Designing a miniprotein binder for NrdR

The target is the transcriptional repressor NrdR from Acinetobacter.

Target sequence: MHCPFCDAADSKVIDSRLAAQGAQIRRRRECIKCGERFTTFESYEVVMPRVIKSNGKNEPFDEHKLRRSLMHALQKRPVTQEQIEETLSNIQQQIRRLGERDVKSSTIGEIAMQLIFELDHVAYVRFASVYHDFQNLDAFRQQIEMMQLRKDSEL

Starting binder sequence: SAIKFLKSIFREMAKDLELVTKNMLRYLYLLAKFLGVIDITKEEFEYMLNNYSNEEVFEILKEYVEKSQ

A model of the two together, with the target as the first chain:
């Protein structure tokens, strides 16, 4: 870390604390050349996999697009903003857990629909009707049939 | 209980019909058709979507689903 006062290459850390609710490390540093003190922040960077579109093109993951789709599906539903943010975070986490550099947009849609289904069934219908353009009727039916089978097995 | 689930969806959507879209109606039509609770052909359904309001189409589908067993 170059000193902001004299541009020396070296400084020593004299204090370290977690900051921003554990998302950053705040460090107090002292330049070994000029003795000036300054503060640095370290934070993580989480890299999402790239998205393979249905046309075969490869694009960066767009969190804003996913967020807008989720917000639209949940319009006027009895779901809090906290629940929406948690769901968005969980979708992104499940995408990362696939461990792949590139992920199909259809796979992202399937993960999102599974999590929305647990959150609000009307929102699920709205999301599925826009996101998959009717390609996921079999997945939707399979979820309903699994609910029926689960109920039967409980008897 | 897929029919019961479908009935609950129509009941909840009926609370605010302004949010019902043509794509949602297509999805619900296809689901009702798969479940065997509706005898409207795809051609008849698309005619309804093009000539009736979303609210009118919704109520027609809901009536079929509500009467199903």
């Amino acid at each position: 870390m170059h000193c902001p006062f004299c541009d020396a290459a070296d400084s020593k850390v004299i204090d370290s604390r977690l900051a921003a609710q554990g998302a950053q490390i705040r460090r107090r540093r002292e330049c070994i050349k000029c003795g000036e003190r300054f503060t640095t922040f370290e934070s993580y960077e989480v890299v999402m996999p790239r998205v393979i579109k249905s046309n075969g093109k490869n694009e960066p993951f767009d969190e804003h697009k996913l967020r807008r789709s989720l917000m639209h599906a949940l319009q006027k539903r009895p779901v809090t903003q906290e629940q929406i943010e948690e769901t968005l975070s969980n979708i992104q986490q499940q995408i990362r857990r696939l461990g792949e550099r590139d992920v199909k947009s259809s796979t992202i849609g399937e993960i999102a629909m599974q999590l929305i289904f647990e959150l609000d069934h009307v929102a699920y219908v709205r999301f599925a009707s826009v996101y998959h353009d009717f390609q996921n009727l079999d997945a939707f039916r399979q979820q309903i049939e699994m609910m029926q089978l689960r109920k039967d097995s409980e008897l | 209980s897929a029919i019961k689930f479908l009935k609950s969806i129509f009941r909840e959507m009926a609370k605010d019909l302004e949010l019902v879209t043509k794509n949602m109606l297509r999805y619900l039509y296809l689901l009702a058709k798969f479940l065997g609770v509706i005898d409207i052909t795809k051609e008849e359904f698309e005619y309804m979507l093009n000539n009736y309001s979303n609210e009118e189409v919704f109520e027609i589908l809901k009536e079929y689903v509500e009467k199903s067993q």

All structures here are computer models of the binder with its target, and every binding outcome is a prediction drawn from them, with nothing measured.

Do the replacements D16T, M24E and F34Q hurt the starting binder? Its loop residue D16 forms a salt bridge with the target's K76, while M24 and F34, in its second helix, rest against the target's R126 and R141 respectively.

Prediction: No, they help, and this design becomes the incumbent, the best so far. T16 touches K76 without the salt bridge, and Q34 shifts to the target's L137. E24 adds a salt bridge with R126 and reaches the target's S129. An acid beside an arginine is a plausible source of the gain, though the three replacements share the credit.

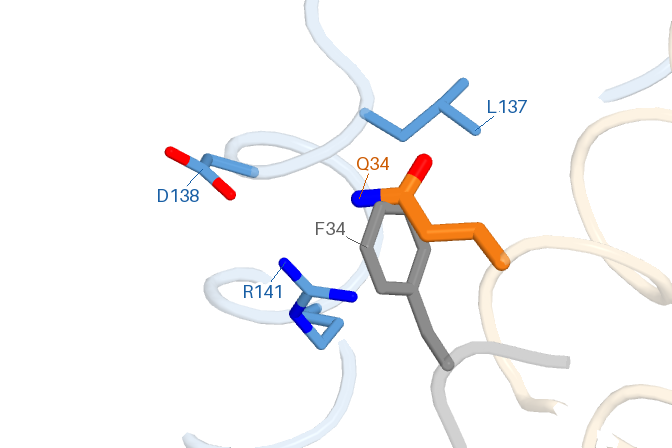
Binder replacement F34Q near target L137, D138 and R141, with the old side chain gray, the new one orange and the target's residues blue. The close-ups each come from a single predicted structure, whose polar contacts are dashed; the text counts only contacts that most of the models share.

How would you characterise the effect of A2I, Y27G and L31A? The binder's A2 grazes the target's I144, Y27 lies across target V125, A128 and S129, and L31 meets target F140.

Prediction: Very unfavourable, as binding suffers greatly. I2 only brushes target Q148, G27 brushes F140, and A31 scarcely reaches F140 and I144. Removing two large side chains probably leaves a hydrophobic patch uncovered, and glycine may also loosen the helix.

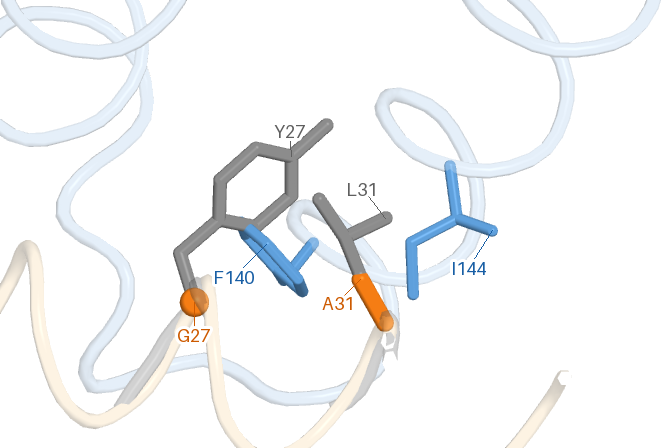
Y27G and L31A beside target F140 and I144, with the old binder laid onto the new pose.

Are E12A, N23M and E24K likely to improve, impair or maintain binding? The binder's E12 pairs with target R77 and touches V122, N23 sits against target S129, and E24 pairs with target R126 while also touching S129.

Prediction: They likely impair it severely. The model cannot place the binder reliably, so there are no new contacts to read. Both glutamate salt bridges become impossible, and a lysine beside R126 would be expected to repel it.

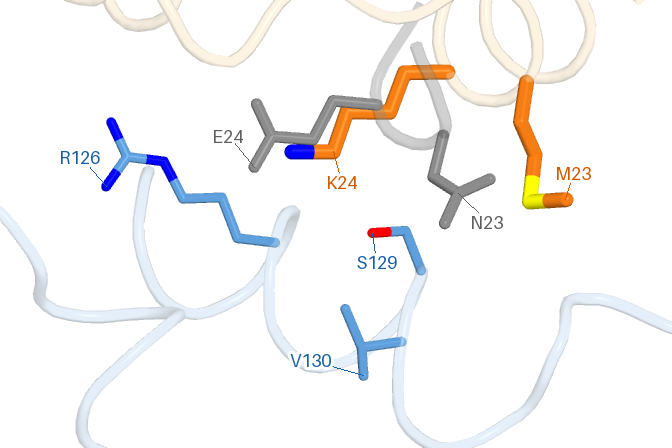
E24K and N23M, shown with target R126, S129 and V130.

Before L19F and Q34V go on an order sheet, do they hurt binding? The binder's loop residue L19 nestles against target Q75, K76 and R126, and Q34 lies on target L137.

Prediction: Yes, binding suffers badly. F19 keeps only K76, and the salt bridge between binder E18 and K76 disappears. V34 moves to target R141, and binder L30 picks up L137. A rigid ring may fit poorly where leucine sat, disturbing the neighbouring loop.

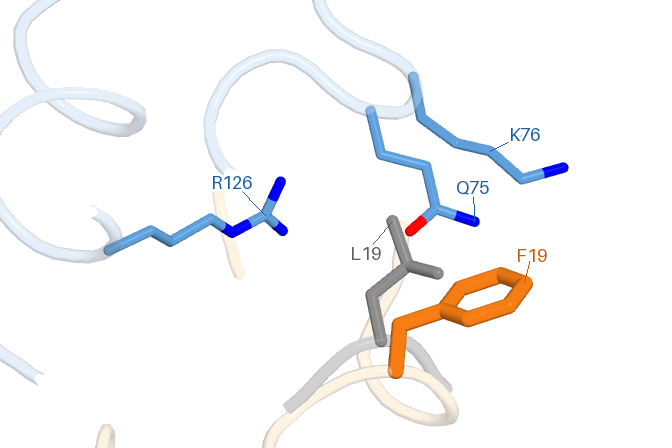
L19F among target Q75, K76 and R126.

Would a design with L19F and L28V bind more weakly than the incumbent, or more strongly? L19 contacts the target's Q75, K76 and R126, while binder L28 sits at the fringe of target V125.

Prediction: Much more weakly, most likely. No dependable binding arrangement emerges. L19F is common to this loss and the last, which casts suspicion on it, although valine is also less comfortable in a helix than leucine.

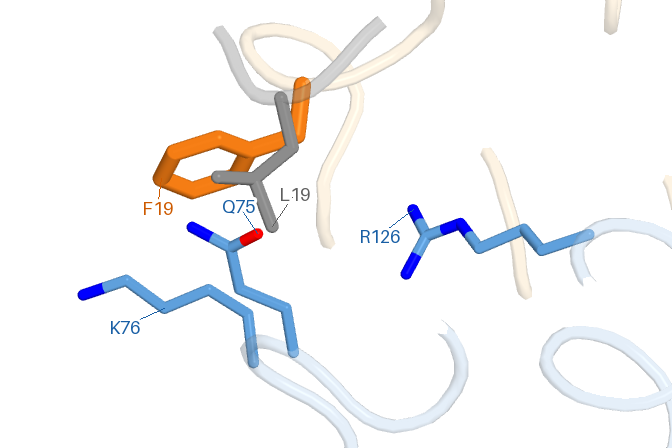
Binder position 19 with L19F, alongside target Q75, K76 and R126.

Do S1L and L31D hurt binding? S1, at the binder's tip, lightly touches target I144 and Q148, and L31 leans on target F140.

Prediction: Yes, they hurt it a great deal. L1 finds target L155 and binder T16 gains a hydrogen bond to target R126, but D31 leaves F140 and merely skims Q148. Binder F5, I9 and Y27 lose their respective contacts with target M147, H121 and S129. A charge is costly to bury against an aromatic ring, which may be why the interface shifts.

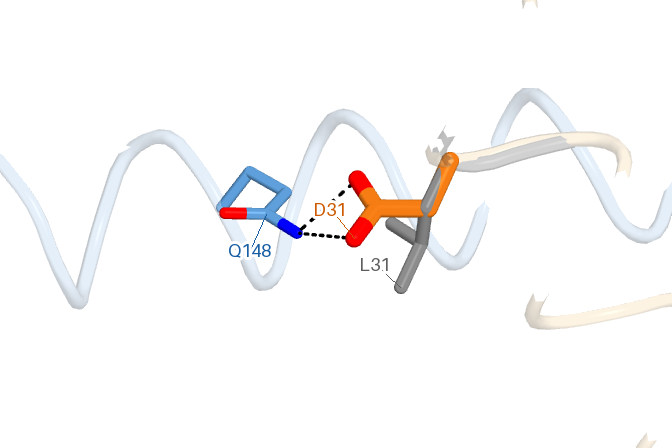
L31D and target Q148, with the old binder superimposed on the new pose.

What is the effect of F5S and Q34V? F5, in the binder's first helix, is surrounded by target F117, H121, F140, I144 and M147, and Q34 touches target L137.

Prediction: Unfavourable, as binding declines. S5 makes only glancing contact with target M147 and K151, V34 settles on I144, and binder Y27 gains a hydrogen bond to target Y124. Serine is probably too small and polar to fill this pocket. The loss is milder than when Q34V accompanied L19F, which again points toward L19F in that design.

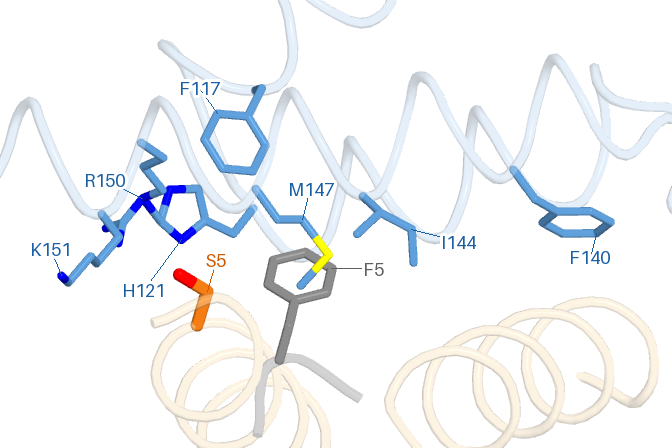
F5S with target residues including F117, H121, F140, I144 and M147.

Do you expect F5H, L19H and N23H to improve, impair or maintain binding? In the incumbent, F5 fills the target pocket around F117 and F140, L19 meets target Q75, K76 and R126, and N23 touches target S129.

Prediction: They likely impair it sharply. The binder's position on the target becomes uncertain. Histidine retains a ring at position 5 but is much more polar, so it may be a poor substitute for either hydrophobic residue.

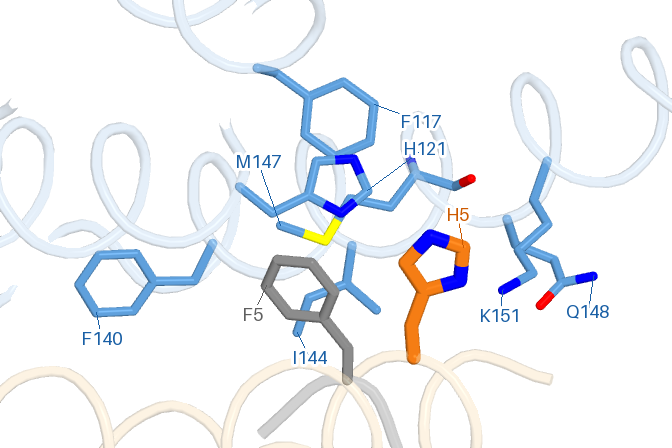
F5H, with target F117, H121, F140, I144 and M147 among the residues drawn.

Before anyone orders E12M with L19V, does the pair hurt binding? Binder E12 forms a salt bridge with target R77 and touches V122, while L19 rests on target Q75, K76 and R126.

Prediction: Yes, binding suffers heavily. The model offers no trustworthy complex. Methionine cannot supply the charge that pairs with R77, and valine may be too short to do the job of L19.

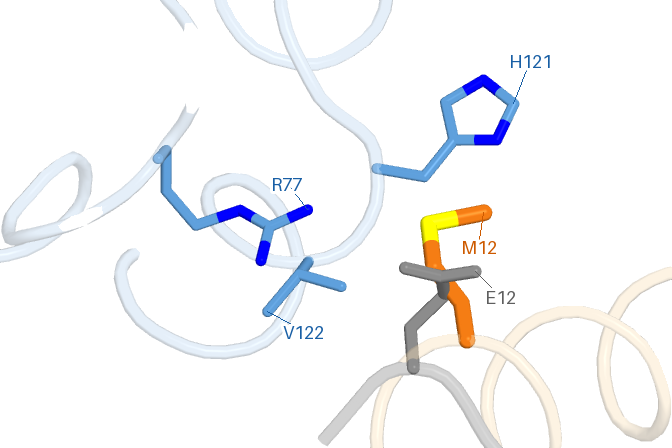
E12M near target R77, H121 and V122.

Would L19N, L28K and Q34N make a weaker or a stronger binder? L19 lies against target Q75, K76 and R126, L28 grazes target V125, and Q34 meets target L137.

Prediction: Far weaker, most likely. The modelled placement is too doubtful to interpret. Two leucines give way to polar or charged side chains, which could cost both hydrophobic contact and stability of the binder's fold.

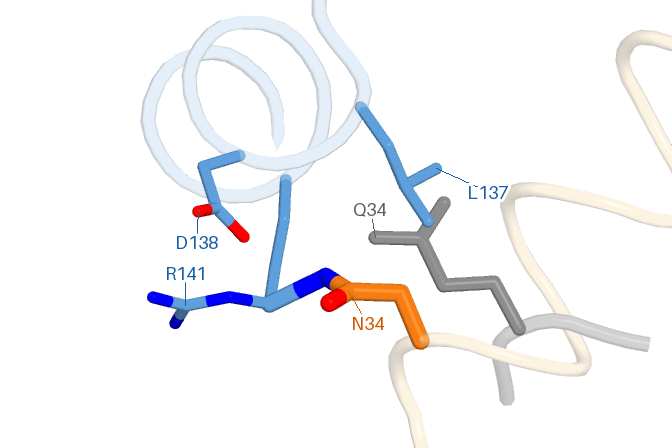
Q34N beside target L137, D138 and R141.

Do I9Y, E24S and Y27L hurt binding? Binder I9 touches target H121, V122 and V125, E24 contacts target S129 and pairs with R126, and Y27 covers target V125, A128 and S129.

Prediction: Yes, substantially. Y9 loses H121, and S24 gives up the salt bridge, only skimming V125 and S129. L27 trades V125 for target F134 and F140. Other binder residues shift too: F5 exchanges target M147 for Y124 and V125, and L31 loses F140. The new packing apparently cannot make up for the missing charge pair and altered fit.

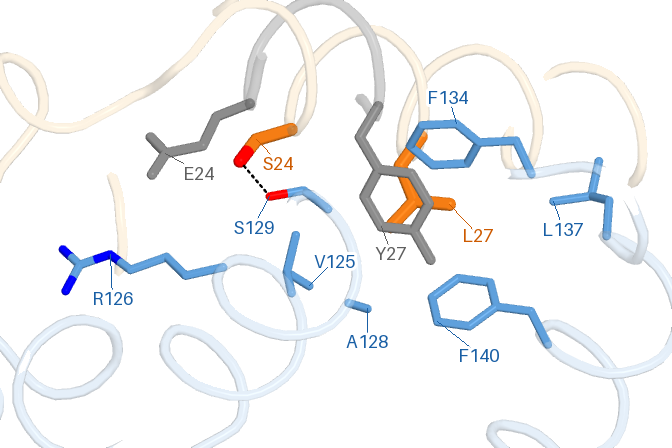
Y27L and E24S, with target residues including V125, R126, A128, S129, F134 and F140.

How would you describe the effect of F5L, L19M and Q34A? F5 occupies the target pocket of F117, H121, F140, I144 and M147, L19 touches target Q75, K76 and R126, and Q34 touches target L137.

Prediction: Neutral, with binding about the same, so the incumbent stays. L5 retains F117, H121 and M147, M19 retains Q75 and K76, and A34 contacts I144. Leucine and methionine seem to preserve enough hydrophobic bulk in this combination.

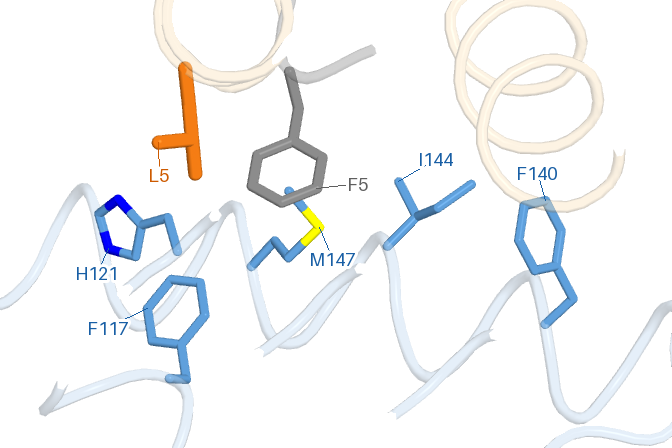
F5L among target F117, H121, F140, I144 and M147.

Are A2R, L19H and E24K likely to improve, impair or maintain binding? Binder A2 just reaches target I144, L19 sits by target Q75, K76 and R126, and E24 forms its salt bridge with R126.

Prediction: They likely impair it greatly. No convincing bound position is found. L19H and E24K have each appeared in an earlier large loss, and added positive charge probably suits this arginine- and lysine-bearing surface poorly.

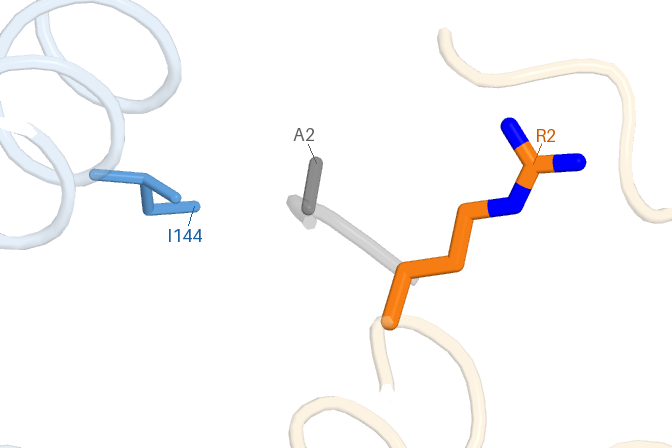
A2R and target I144, with the variant laid onto the earlier design's pose.

Before ordering E12Q, L19F and Q34R, should I expect them to hurt binding? Binder E12 pairs with target R77 and touches V122, L19 contacts target Q75, K76 and R126, and Q34 rests on target L137.

Prediction: Yes, binding suffers considerably. Q12 keeps V122 and hydrogen-bonds to R77, while F19 keeps Q75 and K76. R34 gains a salt bridge with target D138, and binder T16 a hydrogen bond to R126. These contacts look reasonable and do not explain so large a loss, though L19F recurs and the charge at position 12 is gone.

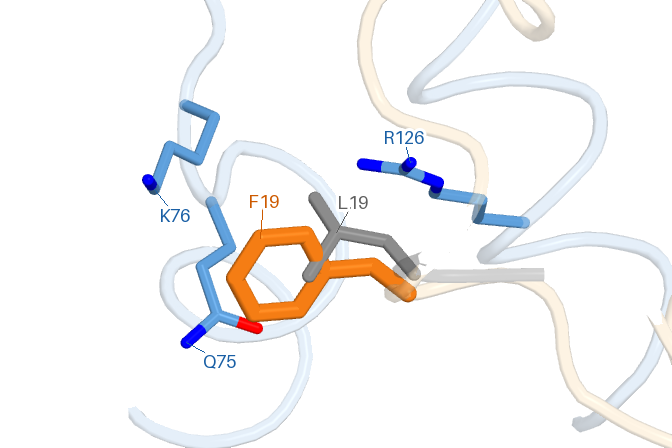
L19F, drawn with target Q75, K76 and R126.

Would the design with L19M and Q34M bind more weakly or more strongly than the incumbent? Binder L19 meets target Q75, K76 and R126, and Q34 meets target L137.

Prediction: More weakly, most likely. M19 holds Q75 and K76, M34 leaves L137 and only brushes target I144, and binder R26 gains contact with target F134. Since L19M also appears in the neutral design, the difference may lie in M34 or the absence of F5L.

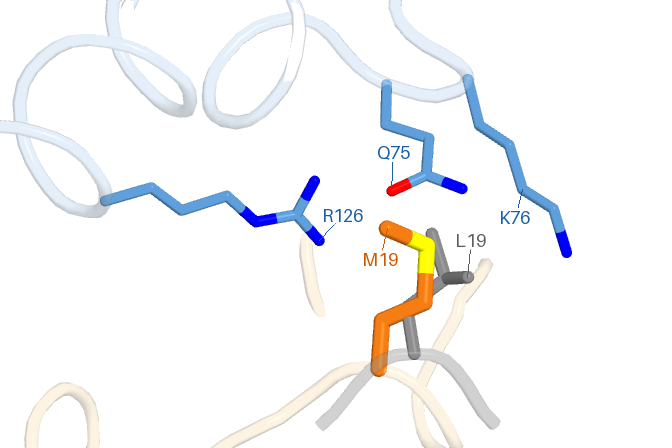
L19M next to target Q75, K76 and R126.

Do E18Q, L19V and L31N hurt binding? Binder E18 forms a salt bridge with target K76, L19 lies on target Q75, K76 and R126, and L31 touches target F140.

Prediction: Yes, severely. Q18 hardly reaches K76, V19 has no consistent contact with the target, and binder T16 also lets go of K76. N31 still meets F140, but with a polar amide. The loop's lost grip is a likely cause, perhaps compounded by polarity at position 31.

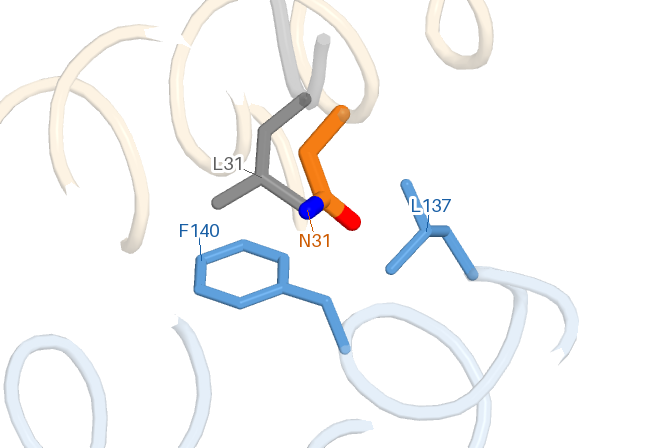
L31N alongside target L137 and F140.

How would you characterise the effect of A2P and N23D? Binder A2 lightly touches target I144, and N23 sits against target S129.

Prediction: Favourable, as binding improves, and this design becomes the incumbent. P2 rests against target R141, and D23 stays on S129. Binder Y27 gains target Q135, L35 gains target L137, and Q34 hydrogen-bonds to the backbone of L137. Proline is often tolerated at the start of a helix, and aspartate may complement the nearby positive charge, but their contributions cannot be separated.

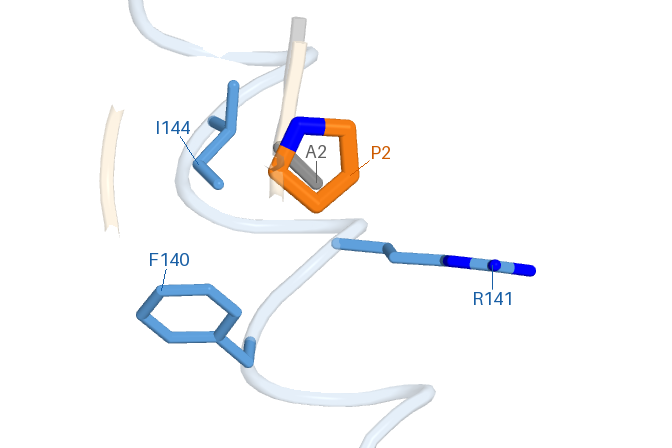
A2P near target F140, R141 and I144.

This last design is the best overall, and it is predicted to bind far better than the start, with a confidently modelled interface. It carries A2P, D16T, N23D, M24E and F34Q.

Final binder sequence: SPIKFLKSIFREMAKTLELVTKDELRYLYLLAKQLGVIDITKEEFEYMLNNYSNEEVFEILKEYVEKSQ

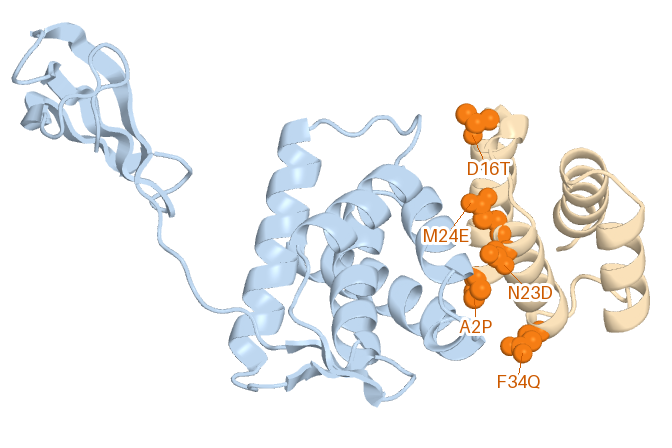
The whole final complex, with the target pale blue, the binder pale orange and the side chains that differ from the start as orange spheres.

What does this target want from a binder? The predictions favour hydrophobic packing flanked by acids, though every design changes several residues at once, so individual preferences are inferences. Binder position 5 suits phenylalanine, or possibly leucine, in the target pocket around F117, H121 and M147. Binder I9, M13, Y27 and L28 cover the target helix running from H121 to S129, and L31 covers target L137 and F140. Leucine is favoured at binder position 19 against target Q75 and K76, with methionine tolerated in one combination.

Glutamates at binder positions 12, 18 and 24 pair with target R77, K76 and R126 respectively. The best design also has P2, T16, D23 and Q34, although alanine at position 34 appears in a design predicted to bind about as well as its parent. The predictions argue against removing or reversing those glutamate charges, putting very small or polar residues at positions 5 or 31, stripping the ring from position 27, or placing aromatic, short or polar side chains at position 19.